Biochemist: The target is a mycobacterial anti-anti-sigma regulatory factor, with this sequence: MAPALTLNTDRGADGTPRVVVAGEIDLSNTAELTRALIDARAGSRAPMTVDLSAVKYIDSAGINVLFDHAEEIDRLHVIVHPLLFRVLTISGLSKIAIVESADPPLDGHGPGS

The starting minibinder is: MIITDKQLELLFKKYRYLAKKGKATYRLRVYPVDDKDKEYLYLEIEIDEDGKTKIYFYFKEVN

This is the structural model for those sequences.
Amino acid sequence: MAPALTLNTDRGADGTPRVVVAGEIDLSNTAELTRALIDARAGSRAPMTVDLSAVKYIDSAGINVLFDHAEEIDRLHVIVHPLLFRVLTISGLSKIAIVESADPPLDGHGPGS
Amino acid sequence: MIITDKQLELLFKKYRYLAKKGKATYRLRVYPVDDKDKEYLYLEIEIDEDGKTKIYFYFKEVN
């Protein structure tokens, strides 16, 4: 089976499009990620969020998808696992996107799940 | 063994260029630490300029 990749599109608290990603991102599934980002954007130039906080593996192909889409969106927000934050910032992604470190949130739910 | 921010920046400056040309791949994986709420990051950079050479980096960062 190909690496597991889960993509869900919803809206953040401010109503902006948000693509929530879980699993692993590599060359075998970057087309799915690209399609999800294109669909969520729907031709809009509005701010958009890609939530990678549950992603624990990403390679250079996946990172290039983020770079490519950041060029098309003025305010792409990318939420990443805390340990990925330093490396992705130093890779240059933060120069063209807003990169934020997630709290380690979990596949766990908030209180009361 | 422990890579500094400056060393990492220089590596990415070079290897992002090579990855864009299909001559390098870099991979980031987060691993759990047993029985702790800590995790660490494994960074691998693979360079295949002559078909035989691979360079691997590891650094550990806990949250």

Where do they meet?

Structural biologist: The binder's first strand pairs with the target's strand around Tyr57 and Ile58, while its first helix lies against target Arg86, Val87 and Ile90. Every structure and binding verdict here comes from computation, not experiment.

Biochemist: Does I3W/Y26H/R29K bring about stronger binding than the starting design?

Structural biologist: No, predicted binding weakens drastically. Binder Ile3 originally hydrogen-bonds through its backbone to target Arg86, Tyr26 rests on target Ser60 and Ile63, and Arg29 forms a salt bridge with target Glu24. The variant has no reliable placement, so I can't single out a cause.

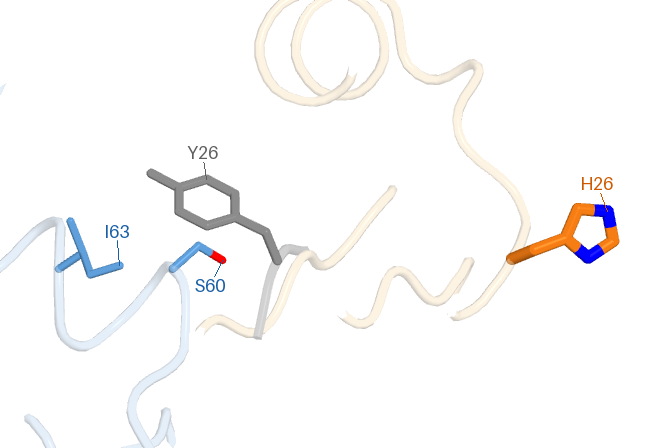
Y26H overlaid on the starting pose near target Ser60 and Ile63, with the old side chain gray, the new one orange and target residues blue. In every panel, a dashed line is a polar contact in that particular model; the text follows the consensus of the predictions, so the two can differ.

Biochemist: Will F12V/P32V/K54P let the binder engage more strongly?

Structural biologist: Yes, more strongly in the prediction, making it the current lead. Unlike proline, binder Val32 has a backbone NH, and it pairs with target Lys56 while nestling against His81, Leu83 and Leu84. That probably drives the accompanying slide of the strand, with binder Leu28 replacing Tyr26 as backbone partner of target Ser60. Binder Val12 loses phenylalanine's contact with target Val87, and position 54 stays clear of the target.

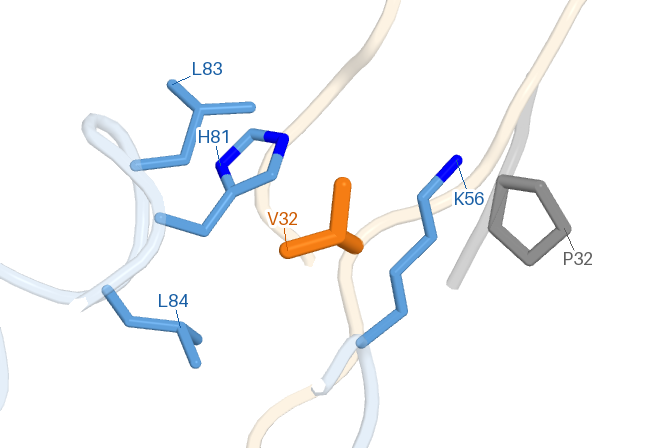
P32V near target Lys56, His81, Leu83 and Leu84, with the old binder overlaid on the new pose.

Biochemist: Would K13L/L28V/Y40W disrupt binding?

Structural biologist: Yes, severely, according to the model, which finds no convincing pose. Removing binder Lys13 should relieve repulsion from target Lys95, and Tyr40 only grazes target Leu83. Replacing Leu28, which pairs with target Ser60, is one suspect, but it isn't isolated.

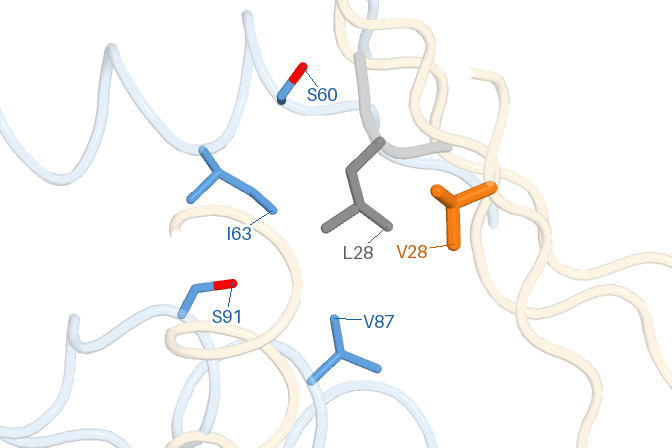
L28V overlaid on the earlier pose, near target Ser60, Ile63, Val87 and Ser91.

Biochemist: Is the D5E/V30A/V32P variant worse at binding than the current lead?

Structural biologist: Yes, it's predicted to be worse. Binder positions 30 and 32 lose their backbone bonds to target Ile58 and Lys56, and Tyr26 returns to target Ser60. Proline plausibly forces the strand back. Binder Glu5 keeps the salt bridge to target Arg86.

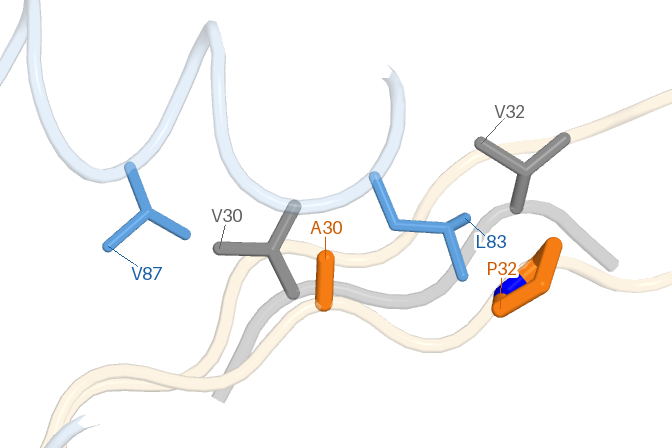
V30A/V32P near target Leu83 and Val87, with the old binder overlaid on the new pose.

Biochemist: Does R27H make it bind better?

Structural biologist: Yes, predicted binding goes up, and this becomes the current lead. Binder Arg27's salt bridge with target Asp59 gives way to a hydrogen bond and close packing from histidine. The compact ring may fit there better than a long, flexible chain.

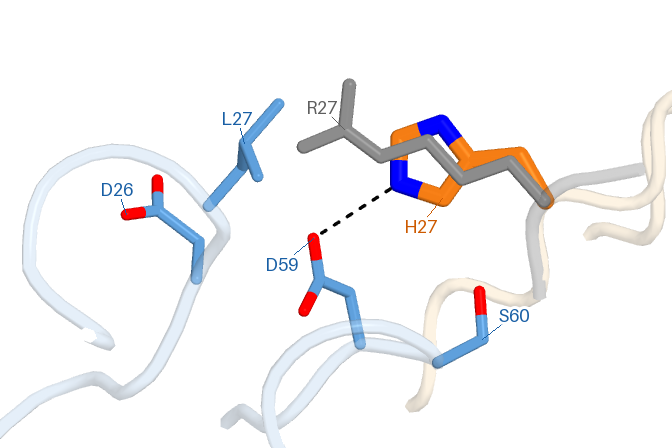
R27H beside target Asp26, Leu27, Asp59 and Ser60.

Biochemist: Does V32T strengthen binding?

Structural biologist: No, modelled binding weakens. Binder Thr32 keeps the backbone pairing with target Lys56, but of valine's packing partners only Leu83 remains. The two side chains have similar shapes, so this largely nonpolar pocket probably disfavors the hydroxyl.

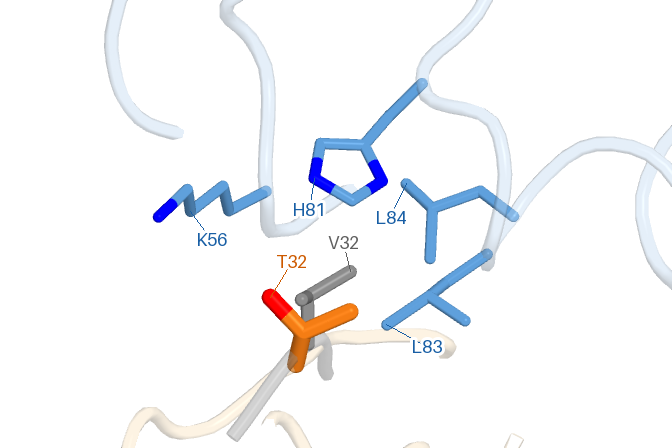
V32T among target Lys56, His81, Leu83 and Leu84.

Biochemist: Will V12F/H27R/V32P give a firmer hold?

Structural biologist: No, a looser one is expected. Binder Phe12 regains target Val87, and Arg27 lies on target Tyr57 and Asp59 without histidine's hydrogen bond. Pro32 loses contact and the strand slips back, again suggesting that proline prevents the newer pairing.

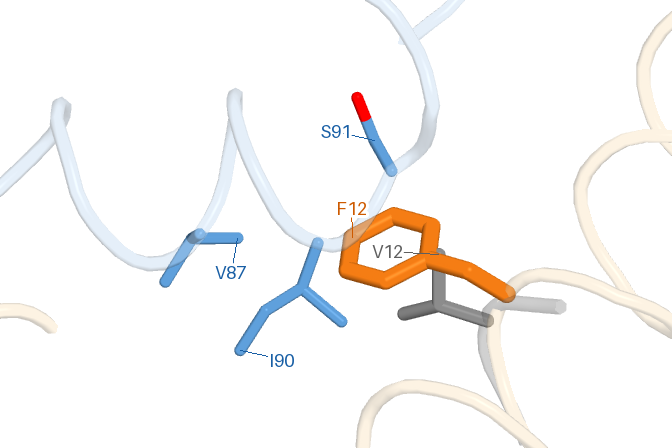
V12F near target Val87, Ile90 and Ser91.

Biochemist: Would E9M/Y31Q/F59K disrupt binding?

Structural biologist: Yes, predicted binding suffers badly, and the contacts don't explain it. Binder positions 9 and 31 still touch target Ile90 and Tyr57, respectively, while position 59 has no steady contact either way. Lysine in place of phenylalanine might unsettle the binder's own fold.

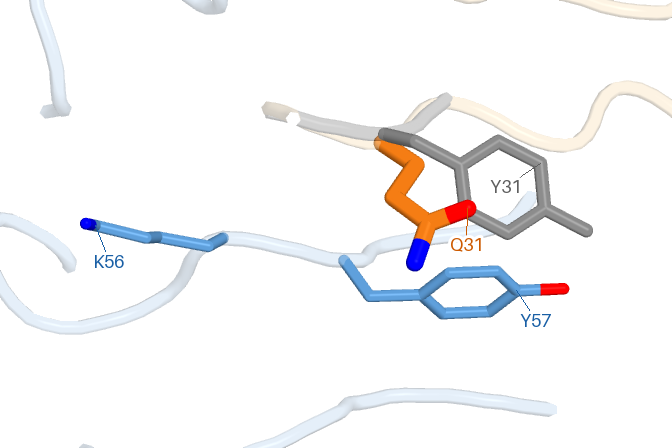
Y31Q beside target Lys56 and Tyr57.

Biochemist: Is D5E/V30A/L43V/E61A worse than the current lead?

Structural biologist: No, it's computed to be better, and it takes over. Binder Glu5 preserves the salt bridge with target Arg86. Ala30 sheds valine's packing against target Ile58 and Leu84, but keeps the backbone pairing and the Val87 contact. Binder positions 43 and 61 remain marginal. No single substitution earns the credit, though alanine is evidently tolerated at 30 when valine occupies 32.

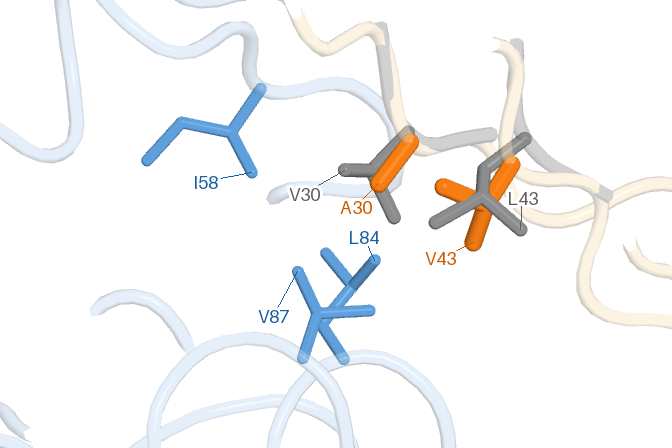
V30A/L43V near target Ile58, Leu84 and Val87.

Biochemist: Does E5L/E9K/V12T/L41I improve binding?

Structural biologist: No, it binds worse in the model. Binder Leu5 touches target Arg86 but cannot form the salt bridge. Thr12 loses target Ser91 and Ile41 loses target Val87, while Lys9 stays on target Ile90. The lost charge pair and thinner packing may both matter.

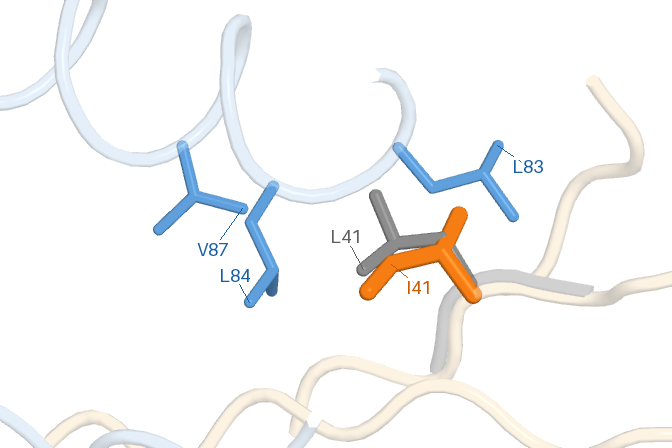
L41I near target Leu83, Leu84 and Val87.

Biochemist: Does E5P/E9Q/R29K/N63Y bring stronger binding?

Structural biologist: No, predicted binding roughly matches the current lead, which stays. Binder Pro5 abandons target Arg86, but Gln9 picks up a hydrogen bond to it, perhaps compensating. Binder Lys29 lies on target Tyr57 without arginine's hydrogen bond, and Tyr63 touches target Leu83 as asparagine does.

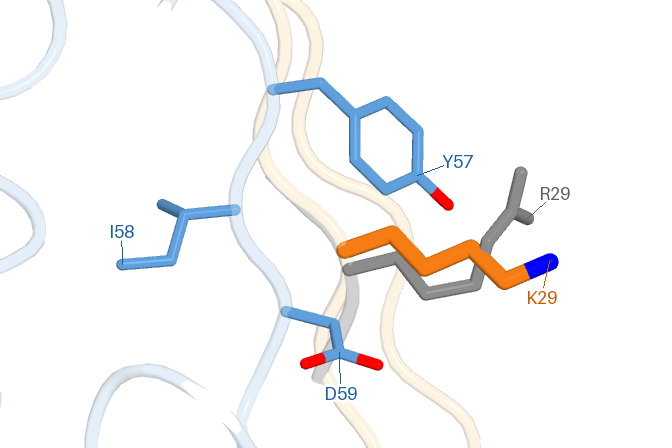
R29K beside target Tyr57, Ile58 and Asp59.

Biochemist: Will R16A/A30M/D34R/V62I let it engage more strongly?

Structural biologist: No, less strongly, by the prediction. Binder Met30 reaches further, adding packing on target Ile58, Ile63, Leu84 and Leu88. However, Ala16 loses arginine's hydrogen bond to target Asn64 and its contact with Phe67, and reversing the charge at binder position 34 removes a salt bridge with target Lys56. Position 62 stays peripheral. Those losses may outweigh the extra packing, or methionine may crowd the interface.

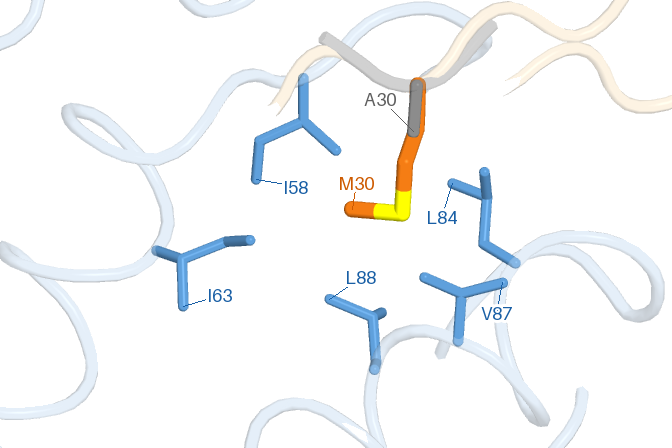
A30M among target Ile58, Ile63, Leu84, Val87 and Leu88.

Biochemist: Would E9K/Y31R/V62S disrupt binding?

Structural biologist: No, it's predicted to enhance binding, and it becomes the current lead. Binder Arg31 lies along target Tyr57, as tyrosine does, and adds a salt bridge to target Glu24. That is the likeliest explanation, since binder positions 9 and 62 keep their old contacts.

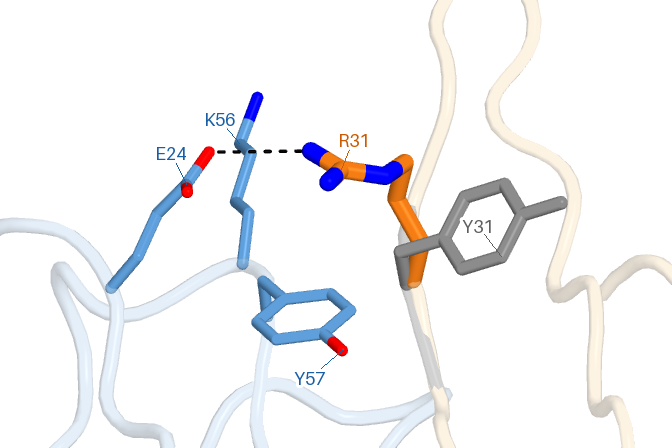
Y31R beside target Glu24, Lys56 and Tyr57.

Biochemist: Is L8M/K9M/L28Y/R29V worse at binding?

Structural biologist: Yes, far worse in the model. Binder Tyr28 keeps its backbone bonds but trades packing on target Val87 for Ser60 and Ile63, and Arg31 loses its bridge to target Glu24. Binder Met8 only brushes target Ile90, while Met9 and Val29 keep their partners. The bulky ring may disturb how the strand sits.

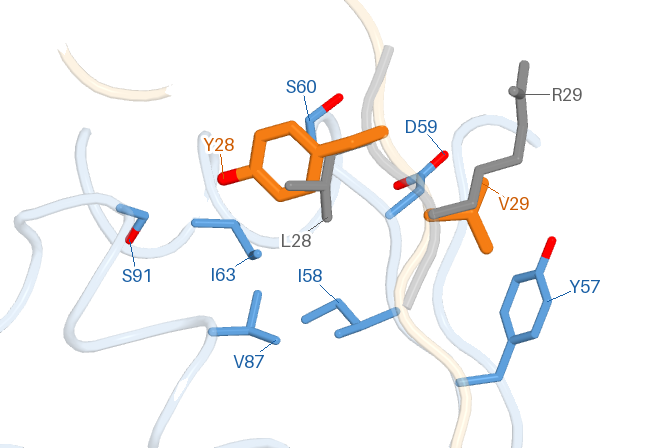
L28Y/R29V near target Tyr57, Ile58, Asp59, Ser60, Ile63, Val87 and Ser91.

Biochemist: Does L8M/V12L/V32A/Y40L make it bind better?

Structural biologist: No, computed binding falls. Binder Ala32 keeps the backbone pairing but no longer reaches target Leu84, probably underfilling the pocket. On the binder's helix, Met8 and Leu12 only skim target Ile90, and Arg16 loses its bond to target Asn64. Position 40 remains marginal.

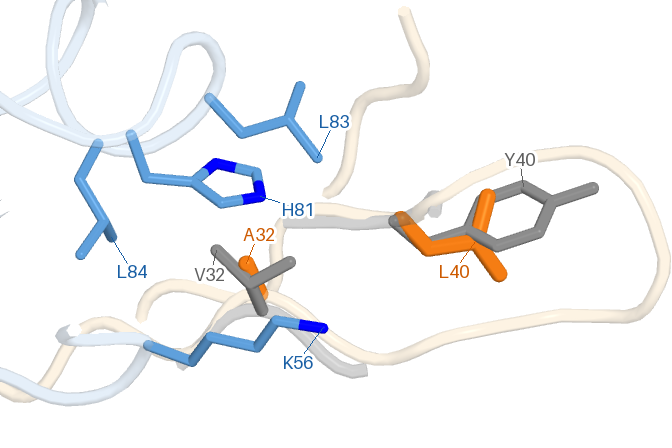
V32A/Y40L near target Lys56, His81, Leu83 and Leu84.

Biochemist: Does L28F bring about stronger binding?

Structural biologist: No, predicted binding weakens. Binder Phe28 retains leucine's backbone bonds to target Ser60 and its Val87 contact, and adds packing on Ser60 and Ile63. The contacts don't account for the drop, though the rigid ring may fit less comfortably than leucine.

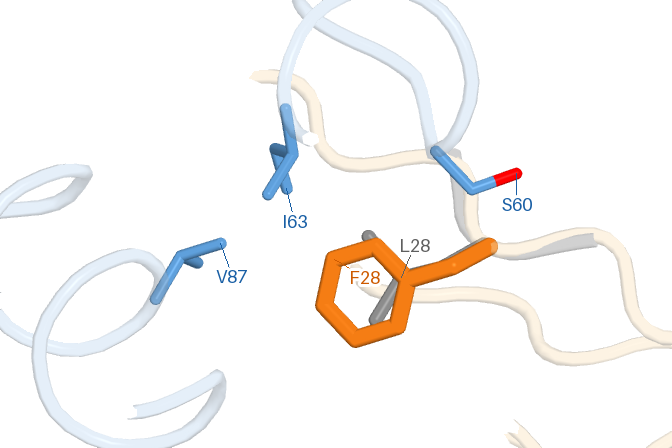
L28F near target Ser60, Ile63 and Val87.

Biochemist: Which candidate is best overall?

Structural biologist: The one completed by E9K/Y31R/V62S, which also carries F12V/P32V/K54P, R27H and D5E/V30A/L43V/E61A. It has a confidently modelled interface and is predicted to bind far better than the start. Its sequence is: MIITEKQLKLLVKKYRYLAKKGKATYHLRARVVDDKDKEYLYVEIEIDEDGKTPIYFYFKASN

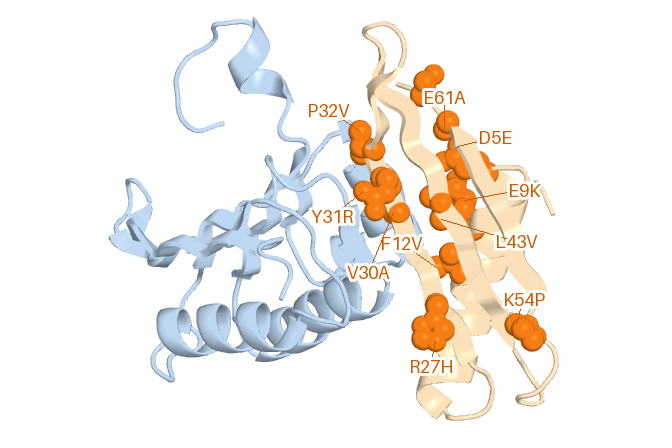
The whole final complex, with the target pale blue, the binder pale orange and side chains that differ from the start as orange spheres.

Biochemist: So what does this target want?

Structural biologist: The predictions favor a binder strand whose positions 28, 30 and 32 pair with the backbone of target Ser60, Ile58 and Lys56. They prefer leucine at 28, accept alanine at 30, and favor valine at 32, in the pocket beside target Leu83 and Leu84. Histidine at binder position 27 suits target Asp59, and arginine at 31 can reach both target Tyr57 and Glu24.

Evidence around that strand comes mostly from combined substitutions. It points to binder Leu8, Val12 and Leu41 covering target Ile90 and Val87, Arg16 meeting target Asn64 and Phe67, acidic side chains at 34 and 39 facing target Lys56, and an acid or hydrogen-bonding partner for target Arg86.

The predictions argue against proline, threonine or probably alanine at binder position 32, against aromatic rings at 28, and against assuming that more contact means better binding.